# Side-chain changes in a minibinder against a THAP-type domain-containing protein

The target was a THAP-type domain-containing protein from Macrosiphini aphids, or possibly one domain of it. Its site comprised a helical surface, adjoining loops and a largely hydrophobic C-terminal strand.

Target sequence: MPSPICVVISCKSRNGISKHRFPKNDLPRFEVWVQRCGNPKLLTMTPDQIYKSYLVCDLHFDTDCHSEGTKLLKRNAIPTLCLPVCELIIV

Starting 89-residue minibinder: MKKKLRIFIFITEVEPKDVPKEFLEKEYEREYKYEKEYYLVISKLLYNPKKKRYIFMSILFEKDKKKISKKEARRIFEKEYKKVEKKLQ

A model of the two together, with the target as the first chain:
């Protein structure tokens, strides 16, 4: 059975690494995940399509994104590590 | 007022195989409201002929309690887009 792949652009993770679903019920956080993946194919997809089709692997999450002693993400988790995206914040 | 508008700029270099052909040179726009915050995303691709790759540029605008002016958002996007384009010459 083929394993779902991580959609972060250029990520080559395979089996053996935990992968996480996009946060389907938290639309602003969902969008941050999408943009940080840096993958243009996501532009054509609805949030439901993305949720059903793709995952983001654990390589992209800091250890503080996980519930203590588990592989589960906290409710506010966003990917921050090993991302191809250059991010600037302007206020 | 400017303290309440947050702007996040995402720039990614992508290979041509990762670009849906229907989006070459097109601008993508998505707008939504969640609770009391307004969000607008503007995205576009820019070809880098020296590297033979595309620059995928997105700007996420976030504003508390008030709708984001699309005219102002597009002005900001064009300003930042031109900076990236100039670096490619």
């Amino acid at each position: 059975m083929p394993s779902p792949i991580c959609v972060v652009i250029s990520c080559k993770s395979r089996n053996g690494i935990s992968k996480h679903r996009f946060p389907k019920n938290d639309l602003p956080r969902f969008e941050v995940w999408v943009q940080r993946c840096g993958n243009p194919k996501l532009l054509t997809m609805t949030p439901d399509q993305i949720y059903k089709s793709y995952l983001v692997c654990d390589l992209h999450f800091d250890t503080d994104c996980h519930s203590e002693g588990t592989k589960l993400l906290k409710r506010n988790a966003i990917p921050t590590l090993c991302l191809p995206v250059c991010e600037l914040i302007i206020v | 007022m400017k303290k309440k508008l947050r702007i996040f700029i995402f720039i990614t270099e992508v290979e041509p195989k990762d670009v849906p052909k229907e989006f070459l040179e097109k601008e993508y726009e998505r707008e939504y409201k969640y609770e009391k915050e307004y969000y607008l995303v503007i995205s576009k691709l820019l070809y880098n002929p020296k590297k033979k790759r595309y620059i995928f540029m997105s700007i996420l605008f976030e504003k508390d309690k008030k709708k984001i002016s699309k005219k102002e958002a597009r002005r900001i996007f064009e300003k930042e887009y031109k900076k990236v384009e100039k670096k490619l010459q």

All structures and binding effects were model predictions, which experiments might not reproduce. Each variant was built on the current lead, initially the starting design. Residues belong to the binder unless labelled as the target's.

## Threonine in place of Ile7 and leucine in place of Phe8

This variant was predicted to bind neither more strongly nor more weakly than the starting design. In the first strand, position 7 stopped packing against target Ile90 and moved its backbone hydrogen bond to target Val91. Position 8 exchanged target Ile89 for target Leu88 and Ile90, perhaps offsetting the loss.

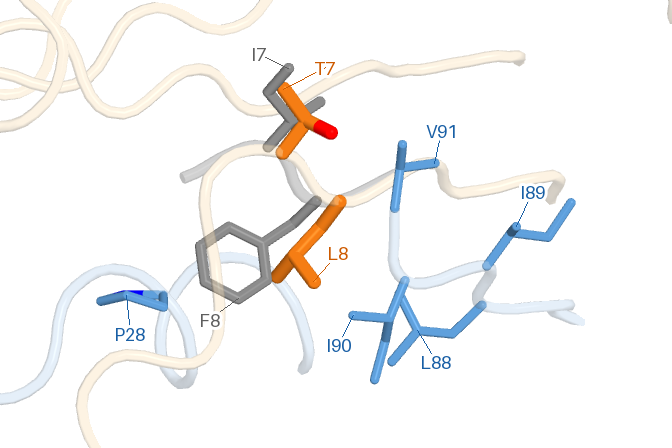
Thr7 and Leu8 (orange) near target Leu88 to Val91 (blue), with the old side chains (gray) superimposed on the new pose. In every panel, a dashed line is a polar contact in that particular model; the text counts only contacts that most of the models share.

## Alanine in place of Pro20

The computed effect was unfavorable for binding. Pro20, in a loop, had rested against target Pro40 and Lys41, whereas alanine made no lasting contact. Thr12 and Val14 also lost contacts, while Val19 and Arg30 gained some. Proline's rigid ring may have helped to shape this loop.

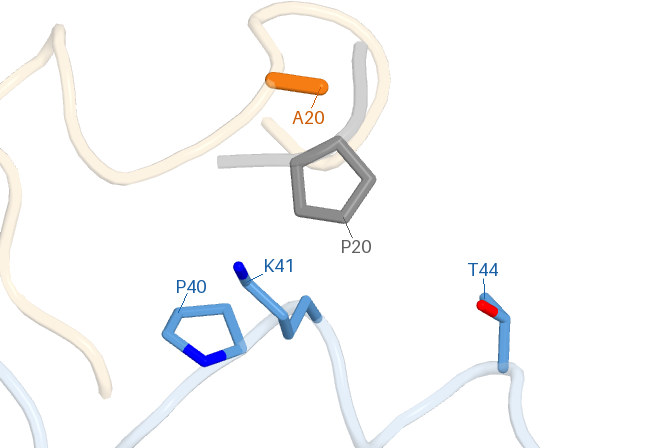
Alanine in place of Pro20, with target Pro40, Lys41 and Thr44.

## Threonine in place of Leu5 and methionine in place of Glu80

In simulations, this variant was predicted to bind about as favorably as the current lead. Loop residue Leu5 and helix residue Glu80 had only grazed the target's C-terminal end. Thr5 remained marginal and Met80 found no steady partner, so little interface appeared to be at stake.

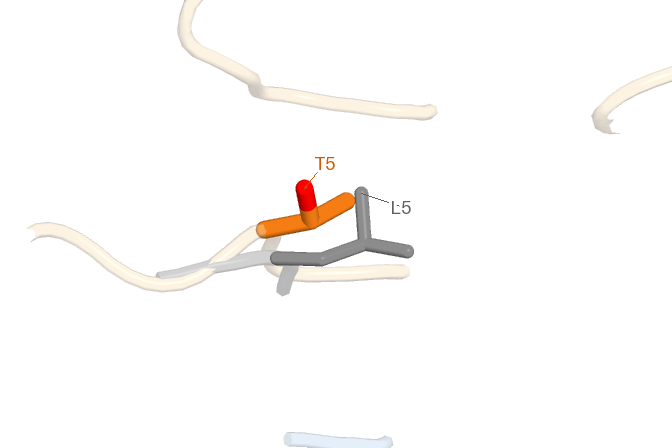
Threonine in place of Leu5, with no target residue near enough to show.

## Glutamine in place of Arg30 and aspartate in place of Glu80

These changes were predicted to reduce affinity sharply. Arg30, in the second strand, had lightly touched target Glu31, Met45 and Pro47. Removing a positive charge near that glutamate may have mattered, but the variant could not be placed reliably, and neither change was tested alone.

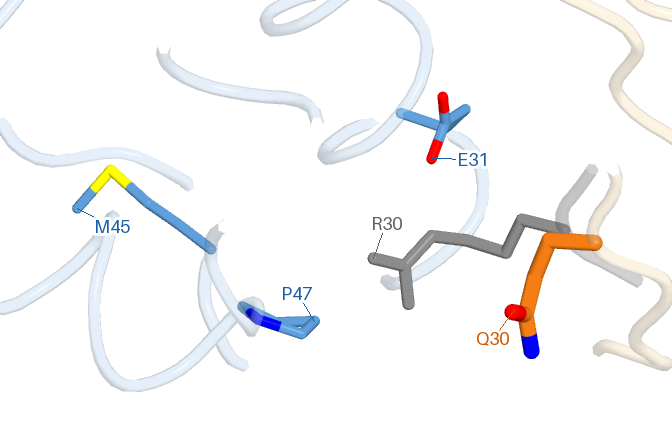
Glutamine in place of Arg30, superimposed on the earlier pose beside target Glu31, Met45 and Pro47.

## Valine in place of Leu5 and isoleucine in place of Val41

This variant was modelled as a far weaker binder than the current lead. Val41, in the third strand, had lain against target Glu31, while Leu5 was peripheral. The larger isoleucine might have crowded the target helix, but without a dependable structure of the complex the cause remained open.

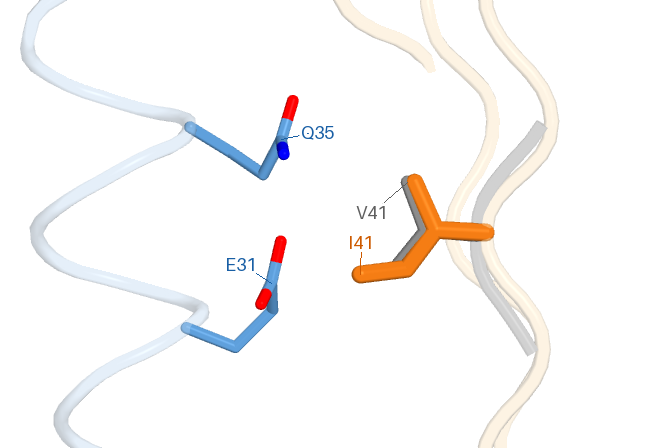
Isoleucine in place of Val41, overlaid on the earlier pose with target Glu31 and Gln35.

## Serine in place of Phe8 and methionine in place of Phe23

The predicted effect was favorable, and this variant became the current lead. Ser8 only brushed the target strand, where phenylalanine had packed against target Ile89. Met23 kept its loop's contacts with target Leu43 and Thr44 and added target Pro40. A flexible hydrophobic chain may have fitted this patch better than a rigid ring, although either change could have supplied the gain.

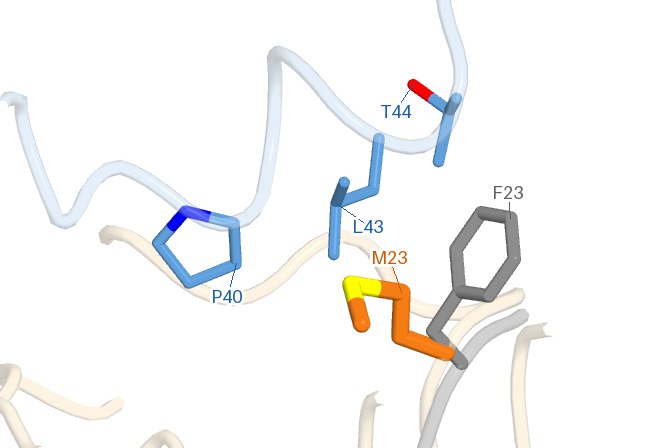
Methionine in place of Phe23, with target Pro40, Leu43 and Thr44.

## Valine in place of Ile9

In simulations, this variant was predicted to bind more favorably than the current lead, which it replaced. Valine kept the backbone hydrogen bond to target Leu88 but gave up packing against target Leu88 and Ile90. Glu80 now reached target Ile90, and Pro20 left target Pro40 and Lys41. The smaller, strand-favoring residue may have let the binder settle differently, though the contacts offered no clear explanation.

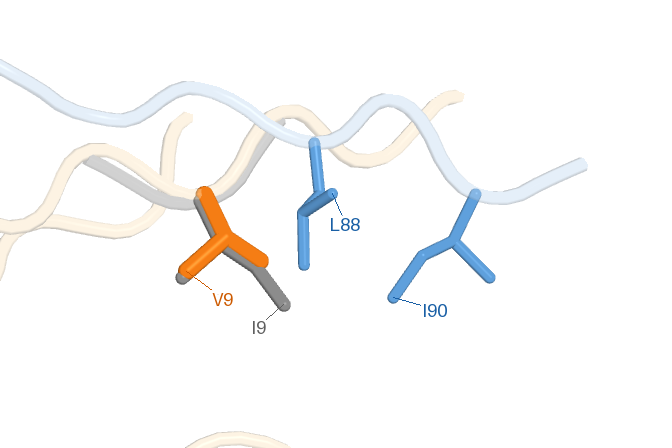
Valine in place of Ile9, with target Leu88 and Ile90.

## Arginine in place of Phe10

This change was predicted to reduce affinity greatly. Phe10 had lain across target Gln35, Arg36, Val85 and Glu87. Arginine hydrogen-bonded to target Gln35 and the backbone of target Pro84, but brought its positive charge close to target Arg36. The backbone bonds from Ile7 to target Ile90 and from Val9 to target Leu88 gave way to a shifted pairing. Repulsion and loss of the ring probably outweighed the new bonds.

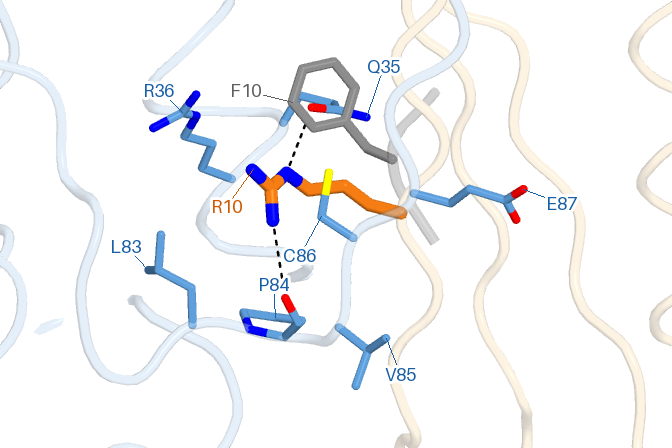
Arginine in place of Phe10, with target Gln35, Arg36 and Leu83 to Glu87.

## Glutamate in place of Arg6 and phenylalanine in place of Tyr28

Against the current lead, this variant was the weaker predicted binder. Position 6 still only skimmed target Ile90, while Phe28, in the second strand, kept target Leu43 and added target Thr44. Pro20 regained contacts, but Ser43 and Leu45 lost theirs. These mixed shifts did not reveal whether the charge reversal or the missing hydroxyl was responsible.

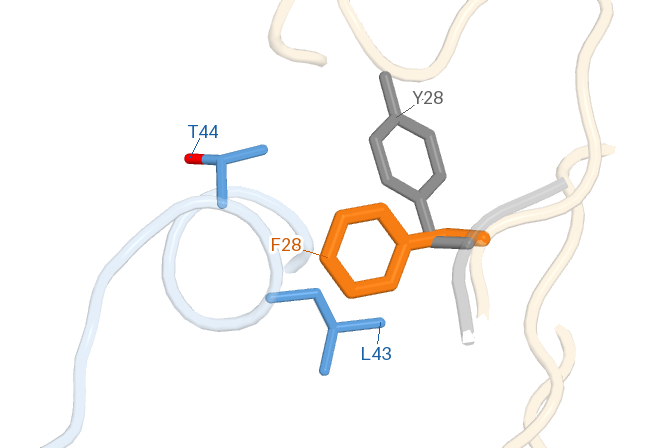
Phenylalanine in place of Tyr28, with target Leu43 and Thr44.

## Tyrosine in place of Pro20 and methionine in place of Phe56

The computed effect was strongly unfavorable. Phe56, in the fourth strand, had covered target Gly38, Asn39, Pro40 and Leu43. Methionine kept all but the asparagine, while Phe10, Met23 and Leu45 each lost a contact. Position 20 had no steady partner before or after, but removing proline had already been costly alone and may have contributed.

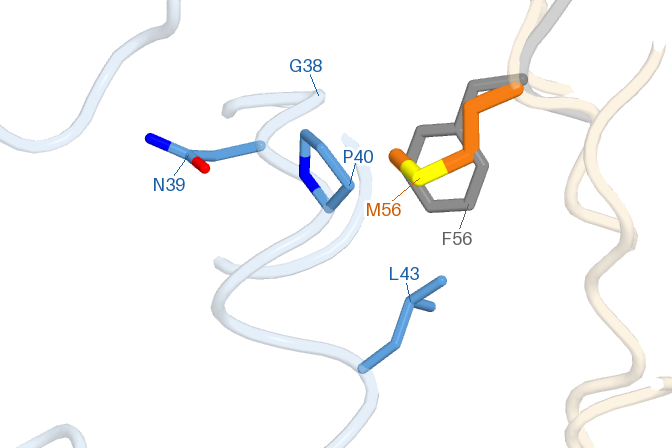
Methionine in place of Phe56, with target Gly38, Asn39, Pro40 and Leu43.

## Leucine in place of Ile7 and aspartate in place of Phe56

From simulations, this variant was expected to bind far less favorably than the current lead. Leu7 kept the backbone bond to target Ile90 but lost the side-chain packing, and Asp56 scarcely reached target Pro40 and Leu43. A short carboxylate, costly to strip of water, was probably ill suited to that nonpolar patch.

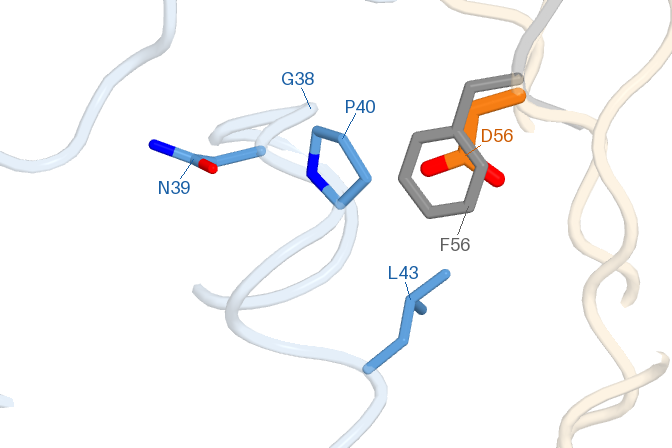
Aspartate in place of Phe56, with target Gly38 to Pro40 and Leu43.

## Tyrosine in place of Leu45 and leucine in place of Glu80

This pair was predicted to reduce affinity severely. Leu45, in the third strand, had contacted target Pro40, and Glu80 had contacted target Ile90. Tyrosine may have been too bulky, but no trustworthy arrangement of the complex emerged to support that idea.

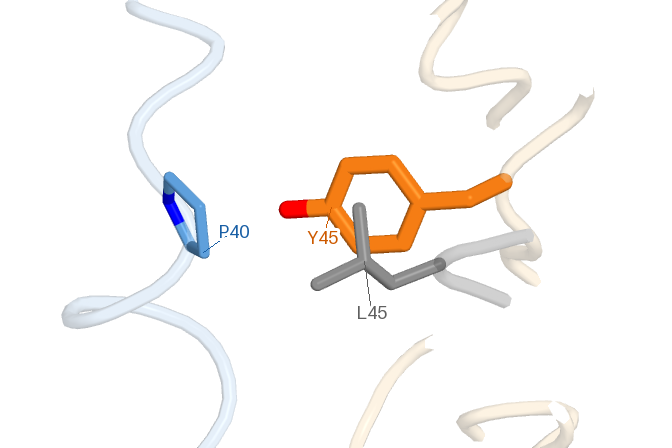
Tyrosine in place of Leu45, with target Pro40.

## Isoleucine in place of Tyr39

This variant was modelled as about equal in strength to the current lead and was not retained. Both side chains reached target Pro28 from the third strand, suggesting that nonpolar contact sufficed there without a ring. New hydrogen bonds from Arg30 and Tyr32 accompanied a lost Leu45 contact.

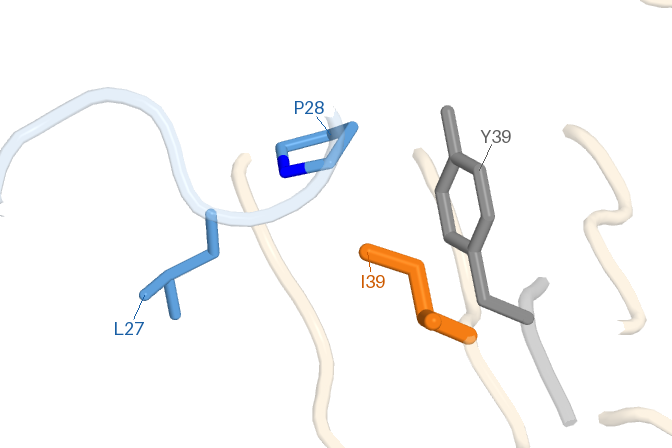
Isoleucine in place of Tyr39, with target Leu27 and Pro28.

## Tryptophan in place of Phe56 and asparagine in place of Ser58

The predicted effect was highly unfavorable. Tryptophan touched the same target residues as phenylalanine, but Ser43 and Leu45 lost their packing. Asn58 lay against target Gln35 without the hydrogen bond serine had made. Excess bulk, the missing bond or both could have been responsible.

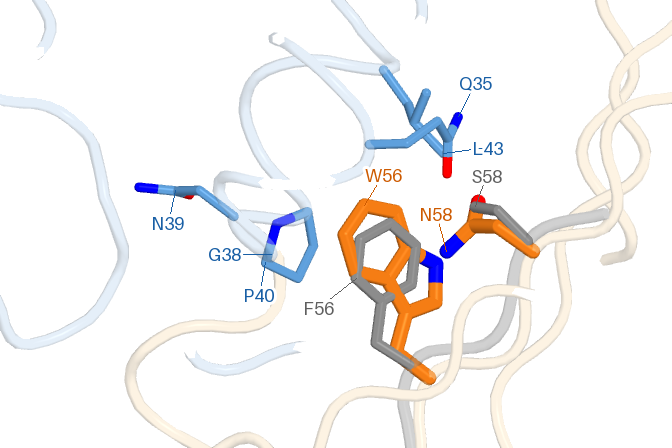
Tryptophan in place of Phe56 and asparagine in place of Ser58, with target Gln35, Gly38 to Pro40 and Leu43.

## Leucine in place of both Ile11 and Phe56

In simulations, this variant was predicted to bind more favorably, and it became the current lead. Leu11 preserved the first strand's backbone bond to target Cys86, while Leu56 touched only target Gly38 and Pro40. Tyr34 gained a hydrogen bond to the backbone of target Asn25 and contact with target Asp26. A compact hydrophobic residue at position 56 may have let the sheet sit better, although the two changes were not separated.

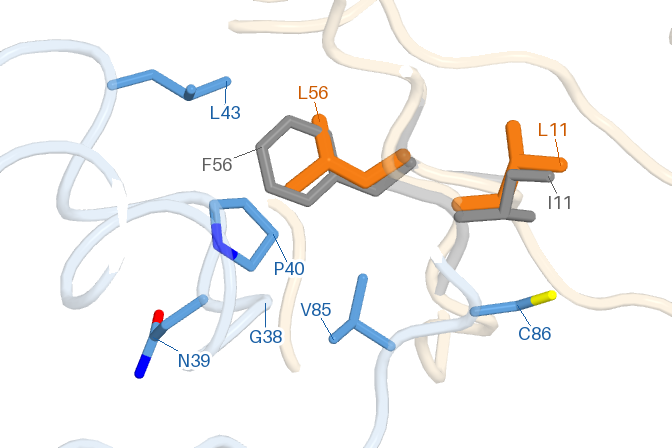
Leucine in place of Ile11 and Phe56, with target Gly38 to Pro40, Leu43, Val85 and Cys86.

## Glutamine in place of Leu56

This change was predicted to reduce affinity. Glutamine left target Gly38 and Pro40, instead hydrogen-bonding to target Gln35 and touching target Leu43. The strand pairing slipped by one residue, joining Ile7 to target Val91 and Val9 to target Ile89. The added polar bond apparently did not compensate for leucine's packing.

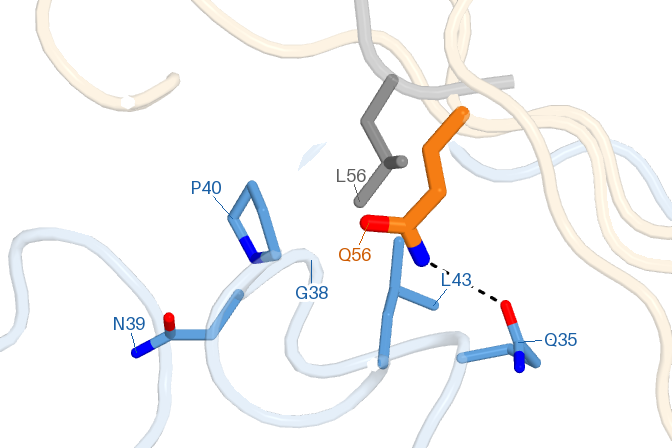
Glutamine in place of Leu56, with target Gln35, Gly38 to Pro40 and Leu43.

## Arginine in place of Phe10, alongside Leu11 and Leu56

Built from the current lead, this variant was by far the weaker predicted binder. Arginine kept target Gln35 but traded target Val85 and Glu87 for target Cys86. It again approached target Arg36 and the strand pairing again slipped, supporting the inference that positive charge was poorly tolerated here.

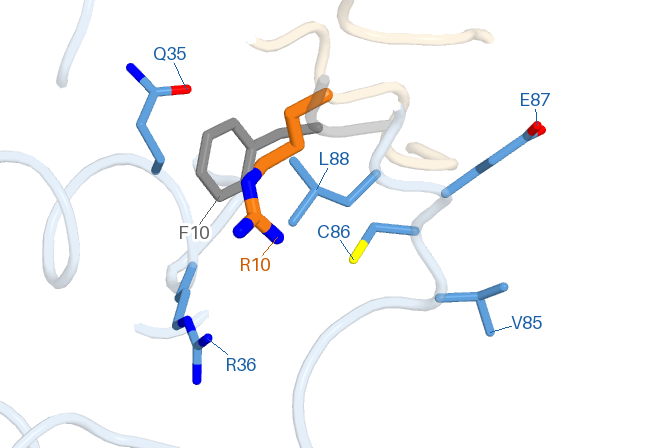
Arginine in place of Phe10, with target Gln35, Arg36 and Val85 to Leu88.

## Arginine in place of Phe10 and asparagine in place of Ser43

The computed effect was unfavorable. Arg10 sat near target Arg36 with the same slipped pairing, while Asn43, in the third strand, touched target Leu43 as serine had. The loss was milder than with arginine alone, for reasons the contacts did not show.

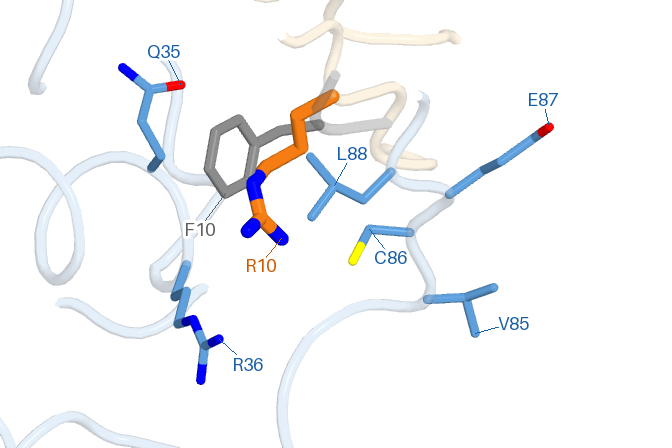
Arginine in place of Phe10 in the double variant, with target Gln35, Arg36 and Val85 to Leu88.

## The final design and what the target favored

The best design carried Ser8, Val9, Leu11, Met23 and Leu56. It was predicted to bind far better than the starting design, through a confidently modelled interface.

Final sequence: MKKKLRISVFLTEVEPKDVPKEMLEKEYEREYKYEKEYYLVISKLLYNPKKKRYILMSILFEKDKKKISKKEARRIFEKEYKKVEKKLQ

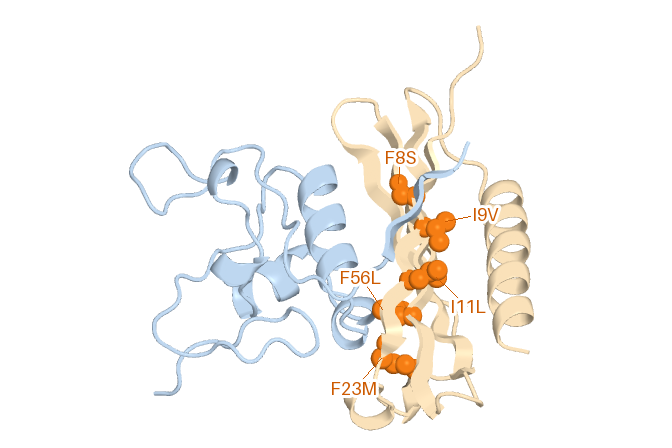
The final complex, with the target pale blue, the binder pale orange and the changed side chains as orange spheres.

The predictions favored a strand with aliphatic residues at positions 7, 9 and 11, paired through its backbone with target Ile90, Leu88 and Cys86, and with phenylalanine at position 10. Around target Gly38, Pro40 and Leu43, they favored moderately sized hydrophobic side chains, Met23 and Leu56, though each arrived with a second change. Tyr28, Tyr32, Tyr34 and Val41 covered the helical surface, supported by a salt bridge from Arg30 to target Glu31 and a hydrogen bond from Ser58 to target Gln35. Positions 8 and 39 appeared more tolerant.

The predictions disfavored arginine at position 10, polar residues at position 56 and replacement of Pro20. Paired changes also argued, less conclusively, against removing Arg30 or enlarging positions 41, 45, 56 and 58.